User: The target is a phage head-tail adaptor from Pseudoalteromonas: MYRLRASQKRHRAKLFNEEKVQGKRGDSKKLVLLSTVKGLFIKKRGDKDSTDSLEVSTAQATFSCDYRANFESVVCIEVGGIRYNVSDVTNVDLANVKLMFDLERNL

The starting antibody Fv, numbered sequentially along each chain, is: VH: EVQLVESGGGLIQPGGSLRLSCSASEFPFEYHEMTWVRQAPGKGLEWVSIIYVKGSTYYADSVKGRFSISRDDSRNTLYLQMNSLRAEDTAVYYCARVRIYWRGDHSYYRFAIWGQGTMVTVSS VL: QSALTQPPSASGSPGQSVTISCTGTRSDVGDLSYVSWYQQHPGKAPKLIISEGSKRPSGVPARFSGSKSGNRASLTVSGLQTEDEADYYCSSSGEDGYSQVFGTGTKVTVL

Backbone model:
């Protein structure tokens, strides 16, 4: 089991989940800040536009942080002012120690 | 392993009521949206209902007013209360864990974790 | 009547490719760029094989691919194998953002 070392947790990230907002004309959805944490952000080299037939390989970054159960609801992450969609959330080894988020830019 | 197990299906007469349960394990249930999807024999999948983490509920028009989705986060259990049952409600009922993702300013659902289903038969 | 229409069946021999279409039958089904695809073997729960239009979840073979052309999403199974014989459903959100719509389903037969 590999924990993140404190020196690896150098990137500050805003974690967002989706919430329902009641309004006068009915419900709407919005992204709401859940927490700001430090973790490890790794950007994959060579961001690409792809054709619709070839998009299957486009996870553009990962963000890892210490496990928190409520972070499993996270749908978007902002790092360095850039918002990423969360395409997958992994509780590493199901050990409740480390979460890993697979990220794609929402353009 | 992450698991969902449905129970409570059975044979019921038209007009009757039945409560389905979906027991969740190996994940923090209280932080996940949950859904029911049904499949009549020999037919396709039909979405039934969703419950959000904060308790908001939504229903397909075919069940609205008759079915009620609920959750008990302390017991890691999702429920579907089905009232005024009709023959057309005969189906296998699946629970599934919802994963929400955003593209642009719109959100989409996907269902990666499903239970095995429980059969509800509405017949005289 | 689903707002997402699929051919009722498709077939191929082992090693061939099969493509299944998913077409919106009403303008209210939303953007088909981000449909999900589910595989269902007889007597089993559905299994997610494509999400977000084209992303394969971990453990799904690379022979499954998703694509979009116009107002149509497609699932392609290349290198068809006998275990690929199953029903396949596309799915997308309804216009209200809460409803889910499943396609009419396609039975794939491996000859």
């Amino acid at each position: 089991m590999y924990r993140l070392r404190a020196s690896q947790k150098r990137h500050r990230a805003k974690l967002f989940n989706e919430e329902k907002v009641q309004g006068k004309r009915g419900d709407s959805k919005k992204l709401v800040l859940l927490s700001t944490v430090k973790g490890l952000f790794i950007k994959k080299r060579g961001d690409k536009d792809s054709t619709d037939s070839l998009e299957v390989s486009t996870a553009q970054a990962t963000f890892s942080c210490d496990y928190r159960a409520n972070f499993e609801s996270v749908v978007c992450i902002e790092v360095g002012g850039i918002r990423y969609n969360v395409s997958d959330v992994t509780n590493v080894d199901l050990a409740n120690v480390k979460l890993m988020f697979d990220l794609e830019r929402n353009l | 392993e992450v698991q969902l197990v449905e129970s409570g299906g059975g044979l019921i007469q038209p007009g009757g009521s039945l409560r389905l349960s979906c027991s969740a394990s190996e994940f923090p249930f209280e932080y996940h949206e949950m859904t029911w999807v049904r499949q009549a024999p020999g037919k396709g999948l039909e979405w039934v209902s969703i419950i959000y983490v904060k308790g908001s509920t939504y229903y397909a028009d075919s069940v609205k007013g008759r079915f009620s989705i609920s959750r008990d986060d302390s017991r890691n259990t999702l429920y579907l209360q089905m009232n005024s049952l009709r023959a057309e409600d005969t189906a296998v009922y699946y629970c599934a864990r919802v994963r929400i993702y955003w593209r642009g300013d719109h959100s989409y659902y996907r269902f990666a974790i499903w239970g095995q289903g429980t059969m509800v038969t509405v017949s005289s | 009547q689903s707002a997402l229409t699929q051919p009722p069946s498709a077939s191929g021999s082992p090693g061939q490719s099969v493509t299944i279409s998913c077409t919106g039958t009403r303008s209210d089904v939303g953007d088909l760029s981000y449909v999900s695809w589910y595989q269902q073997h007889p007597g089993k729960a559905p299994k997610l094989i494509i999400s977000e239009g084209s992303k394969r979840p971990s453990g799904v073979p690379a022979r499954f691919s998703g694509s979009k052309s116009g107002n149509r999403a497609s699932l392609t199974v290349s290198g068809l194998q006998t275990e690929d014989e199953a029903d396949y459903y596309c799915s997308s959100s309804g216009e209200d953002g809460y409803s889910q719509v499943f396609g009419t389903g396609t039975k794939v037969t491996v000859l």

Reply: All structures and binding effects here are inferred by computation, not observed.

User: What do HC Y31F and HC I100W do in the first trial?

Reply: Predicted affinity decreases sharply. In the parent, HC Tyr31 rests against target Ala69 and Asn70, and HC Ile100 against target Glu18 and Val75. The variant cannot be placed reliably. Tryptophan may crowd its site, but neither replacement is tested alone.

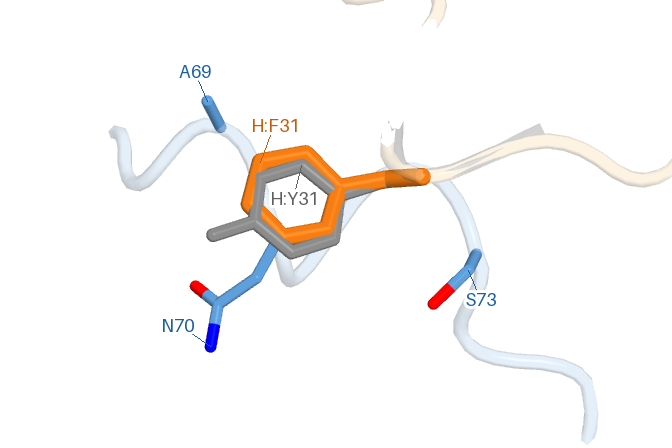
HC Y31F near target Ala69, Asn70 and Ser73, with the old side chain gray, the new one orange and target residues blue. Throughout, dashed lines are the polar contacts of just the one model drawn; the text follows the consensus of the predictions, so the two can differ.

User: And HC V53T with LC E95S?

Reply: They are predicted to stabilize the complex, and this design becomes the parent. Neither position steadily touches the target, before or after. Elsewhere, HC Arg103 gains contact with target Asn85, while HC Gly104 loses a backbone hydrogen bond to target Asn106. These contacts do not clearly explain the gain.

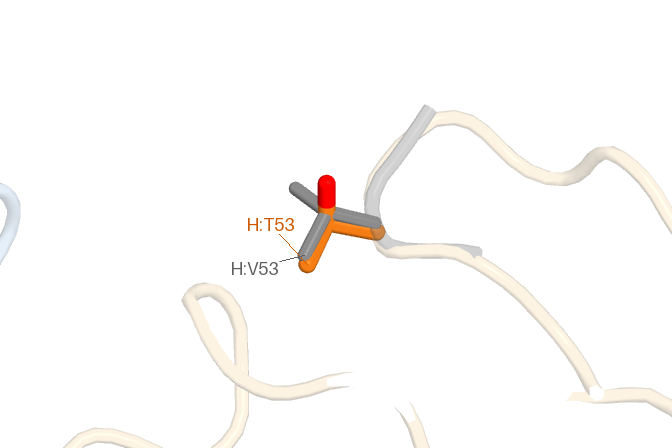
HC V53T, with no target residue close enough to draw.

User: What about HC S107K and LC Y98L?

Reply: Predicted affinity decreases. HC Ser107 hydrogen-bonds to target Glu18 and Lys29, whereas lysine forms a salt bridge with Glu18 only. LC Tyr98 lies against target Lys20, Asp27 and Lys29, whereas leucine meets only Gly26. The antibody shifts and HC Ile100 loses its contacts, so the losses apparently outweigh the gains.

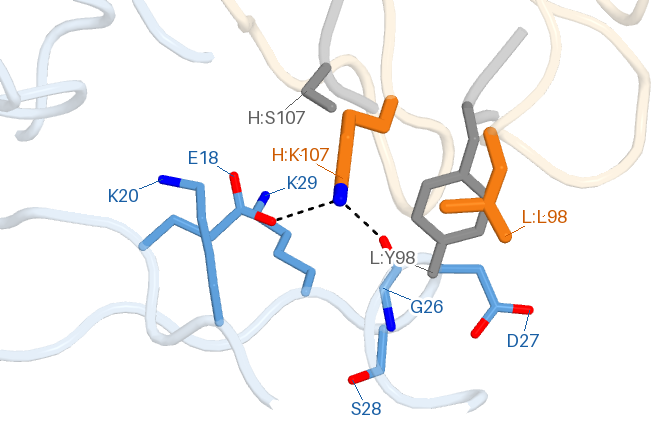
LC Y98L and HC S107K with target Glu18, Lys20 and Gly26 to Lys29.

User: How do HC Y31R and LC Y98F fare?

Reply: They are predicted to destabilize the complex greatly, leaving no dependable binding arrangement. Arginine puts a flexible charge where a ring met target Ala69 and Asn70. Phenylalanine lacks the hydroxyl that probably bonded to the backbone of target Asp27. Either could matter.

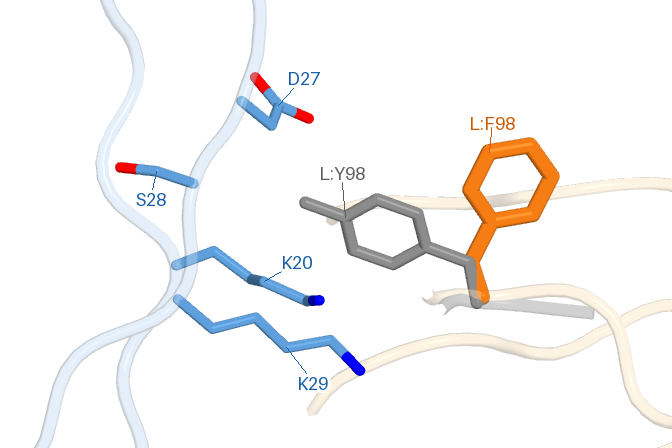
LC Y98F laid onto the parent's pose, near target Lys20, Asp27 and Lys29.

User: Suppose those positions take HC Y31P and LC Y98N.

Reply: Again predicted affinity decreases steeply, and the antibody's placement is uncertain. Both rings that lay against the target are gone, and proline may also reshape the first HC loop.

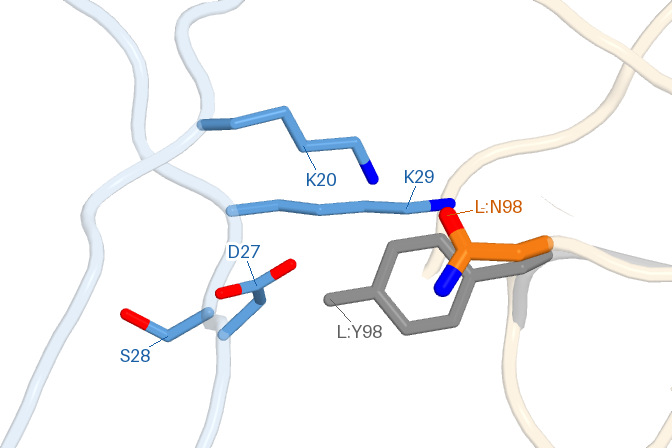
LC Y98N overlaid on the parent's pose, beside target Lys20, Asp27 and Lys29.

User: What follows from HC P28V and HC S107G?

Reply: A large decrease in predicted affinity, with no trustworthy model of the complex. HC Pro28 normally sits against target Ala69 and Glu72, and may stiffen its loop. Glycine cannot make the serine's side-chain bonds to target Glu18 and Lys29. Both replacements may loosen their loops.

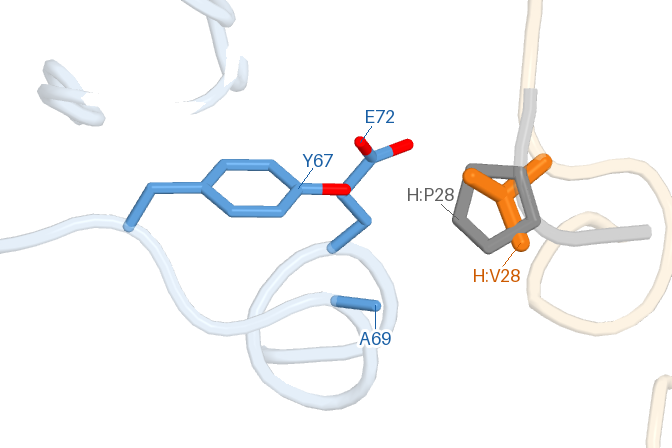
HC P28V near target Tyr67, Ala69 and Glu72.

User: Next is HC W102Y with LC S54N.

Reply: This pair is predicted to destabilize the complex. HC Trp102 hydrogen-bonds to target Glu18 and touches Lys29, Lys30, Leu31, Val75 and Cys76. Tyrosine keeps only the Leu31 contact and a backbone bond to target Asn85. LC position 54 has no steady contact either way, so the smaller ring is the likelier cause.

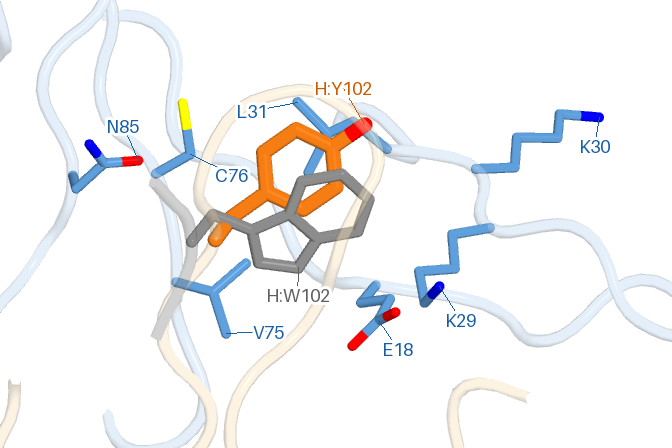
HC W102Y among target Glu18, Lys29, Leu31, Val75 and Cys76.

User: And HC Y58N together with LC Y34F?

Reply: Predicted affinity decreases. HC Tyr58 leans on target Lys20 and hydrogen-bonds to Asp27, while asparagine, probably too short, only grazes Lys20. At LC position 34, just a faint contact with target Asn106 disappears, suggesting the HC replacement costs more.

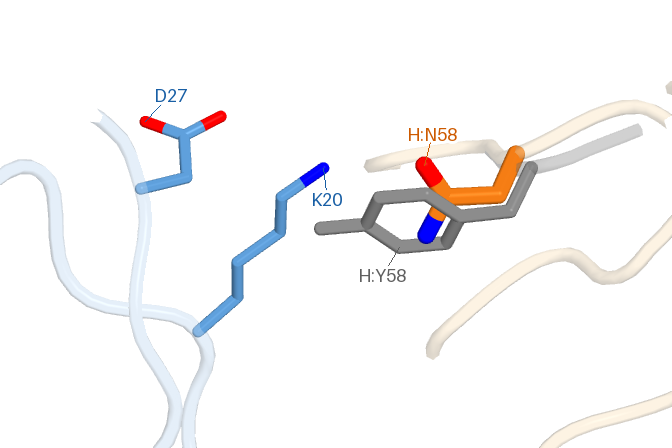
HC Y58N beside target Lys20 and Asp27.

User: What happens with HC Y31M and HC Y109N?

Reply: The complex is predicted to be strongly destabilized, and no reliable pose emerges. Methionine is hydrophobic but lacks the flat ring that met target Ala69 and Asn70. HC Tyr109 only brushes target Lys29, though it might support its own loop.

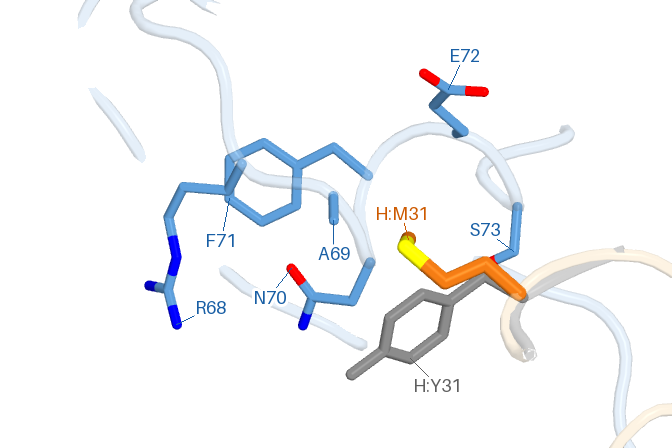
HC Y31M laid onto the parent's pose, near target Arg68 to Ser73.

User: How about HC Y101L and HC S107D?

Reply: Predicted affinity increases, making this the new parent. HC Tyr101 hardly reached target Val86, while leucine settles against Ser87. HC Asp107 swaps the serine's hydrogen bonds for a salt bridge with target Lys29, although it lies near the like-charged Glu18. HC Trp102 loses its hydrogen bonds, and HC Arg99 gains one to the backbone of target Glu72. The new packing and charge pairing plausibly outweigh the costs.

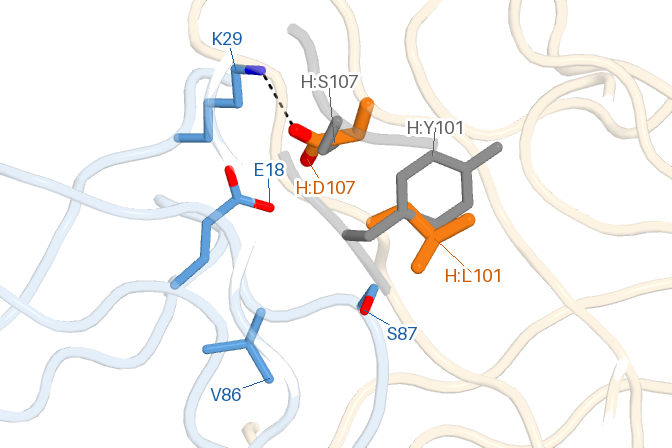
HC S107D and HC Y101L with target Glu18, Lys29, Val86 and Ser87.

User: What do LC G30R and LC Y98D do?

Reply: They are predicted to stabilize the complex and are carried forward. In the parent, LC Tyr98 only skims target Lys20, whereas aspartate forms a salt bridge with it. LC Arg30 approaches the like-charged target Lys29, where glycine had no steady contact, so aspartate seems the likelier contributor. HC Arg103 also gains a salt bridge with target Glu104, and HC Tyr109 a hydrogen bond to target Lys29.

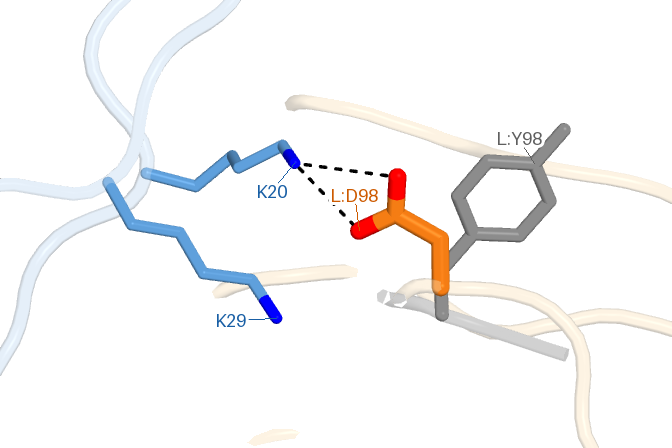
LC Y98D near target Lys20 and Lys29.

User: What if HC Y31F is paired with LC G97L?

Reply: Predicted affinity decreases. Phenylalanine retains the contacts with target Ala69 and Asn70, hinting that tryptophan was the greater problem in the first trial. Leucine loses the backbone hydrogen bond from LC Gly97 to target Lys29, which leaves HC Tyr109 for the backbones of HC Gly104 and Asp105. Glycine may permit a shape that leucine cannot.

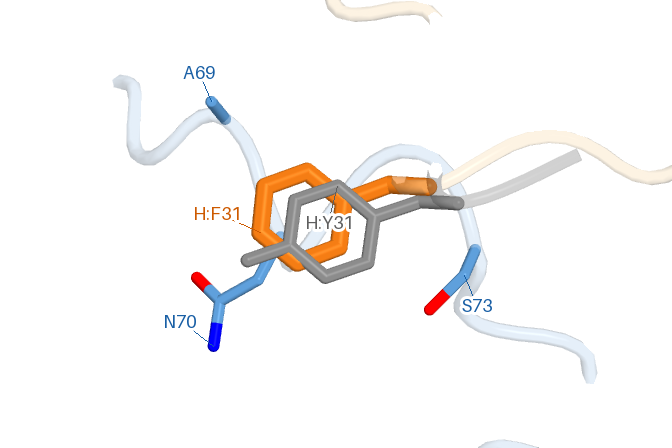
HC Y31F beside target Ala69, Asn70 and Ser73.

User: And HC P28T with HC H32N?

Reply: Predicted affinity decreases greatly. Proline sat against target Ala69 and Glu72, while threonine only grazes Tyr67 and Glu72. Asparagine loses the histidine's packing and hydrogen bond with Glu72, and HC Arg99 lets go of that residue too. Losing this shared anchor probably explains the drop.

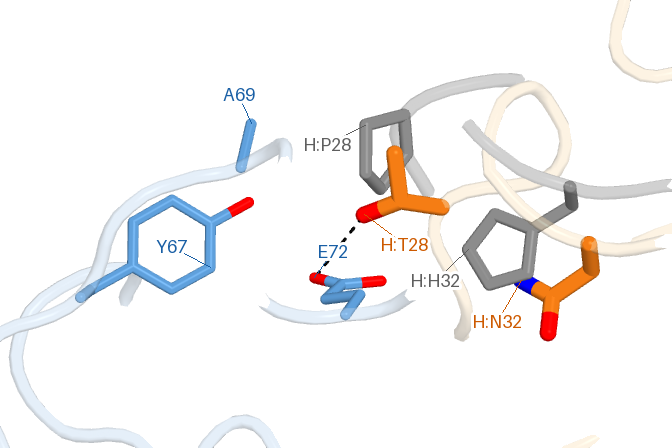
HC P28T and HC H32N near target Tyr67, Ala69 and Glu72.

User: What comes of HC I100V and HC A112R?

Reply: They are predicted to destabilize the complex severely. Valine loses the isoleucine's contact with target Val75 and just brushes Glu18. Arginine adds a salt bridge with target Asp88 where alanine had no steady contact, but HC Trp102 leaves target Val75 and Cys76. The bridge apparently cannot repay the lost hydrophobic packing.

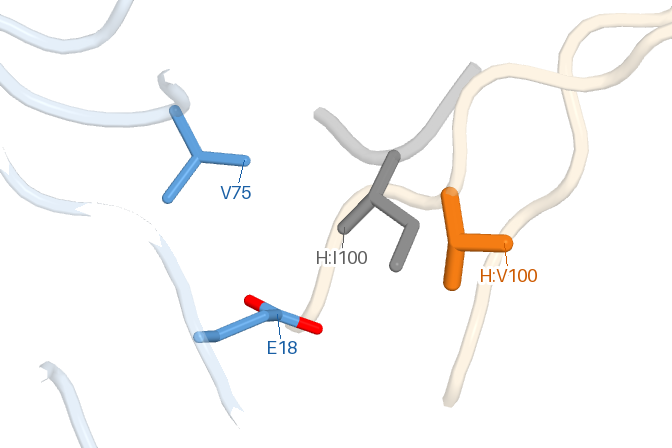
HC I100V near target Glu18 and Val75.

User: How does HC P28T fare with LC V35L?

Reply: There is a large decrease in predicted affinity. Threonine keeps the proline's contact with target Ala69 but not Glu72. LC position 35 has no steady target contact either way. So small a change does not fully explain the drop, and altered loop shape may contribute.

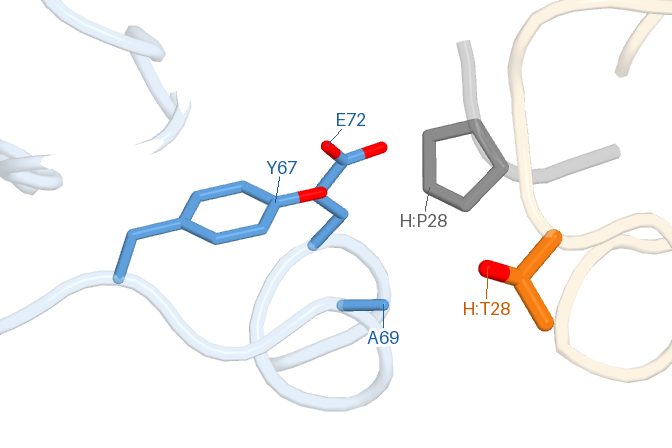
HC P28T beside target Tyr67, Ala69 and Glu72.

User: Which design is best overall?

Reply: The one carrying HC V53T, Y101L and S107D with LC G30R, E95S and Y98D. Its modelled interface is confident, and its predicted affinity is far above the start's: VH: EVQLVESGGGLIQPGGSLRLSCSASEFPFEYHEMTWVRQAPGKGLEWVSIIYTKGSTYYADSVKGRFSISRDDSRNTLYLQMNSLRAEDTAVYYCARVRILWRGDHDYYRFAIWGQGTMVTVSS VL: QSALTQPPSASGSPGQSVTISCTGTRSDVRDLSYVSWYQQHPGKAPKLIISEGSKRPSGVPARFSGSKSGNRASLTVSGLQTEDEADYYCSSSGSDGDSQVFGTGTKVTVL

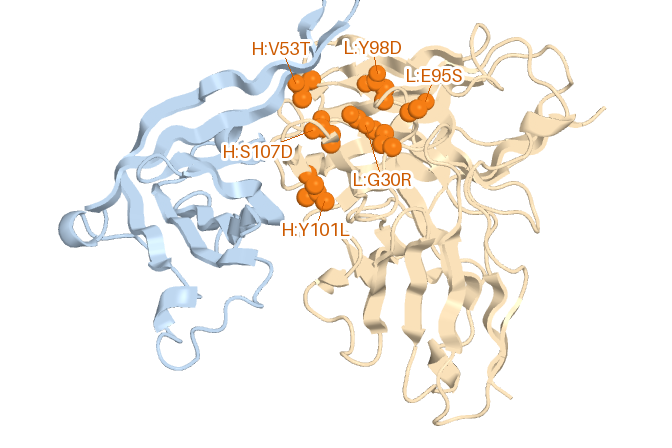
The final complex, with the target pale blue, the antibody pale orange and changed side chains as orange spheres.

User: What does this target want from a binder?

Reply: The predictions favor hydrophobic bulk from HC Ile100 and Trp102 against target Leu31, Val75 and Cys76, with HC Leu101 against Ser87. They favor HC Pro28, a ring at HC position 31 and HC His32 along target Ala69, Asn70 and Glu72, and HC Tyr58 reaching target Lys20 and Asp27.

Complementary charges surround these. Aspartates at HC 107 and LC 98 pair with target Lys29 and Lys20, while HC Arg103 and Arg110 pair with target Glu104 and Asp88.

The predictions argue against replacing HC Pro28 or LC Gly97, resizing HC Ile100, shrinking HC Trp102 or Tyr58, and trading packing for a salt bridge. Since every replacement is tested in a pair, these individual preferences remain inferences.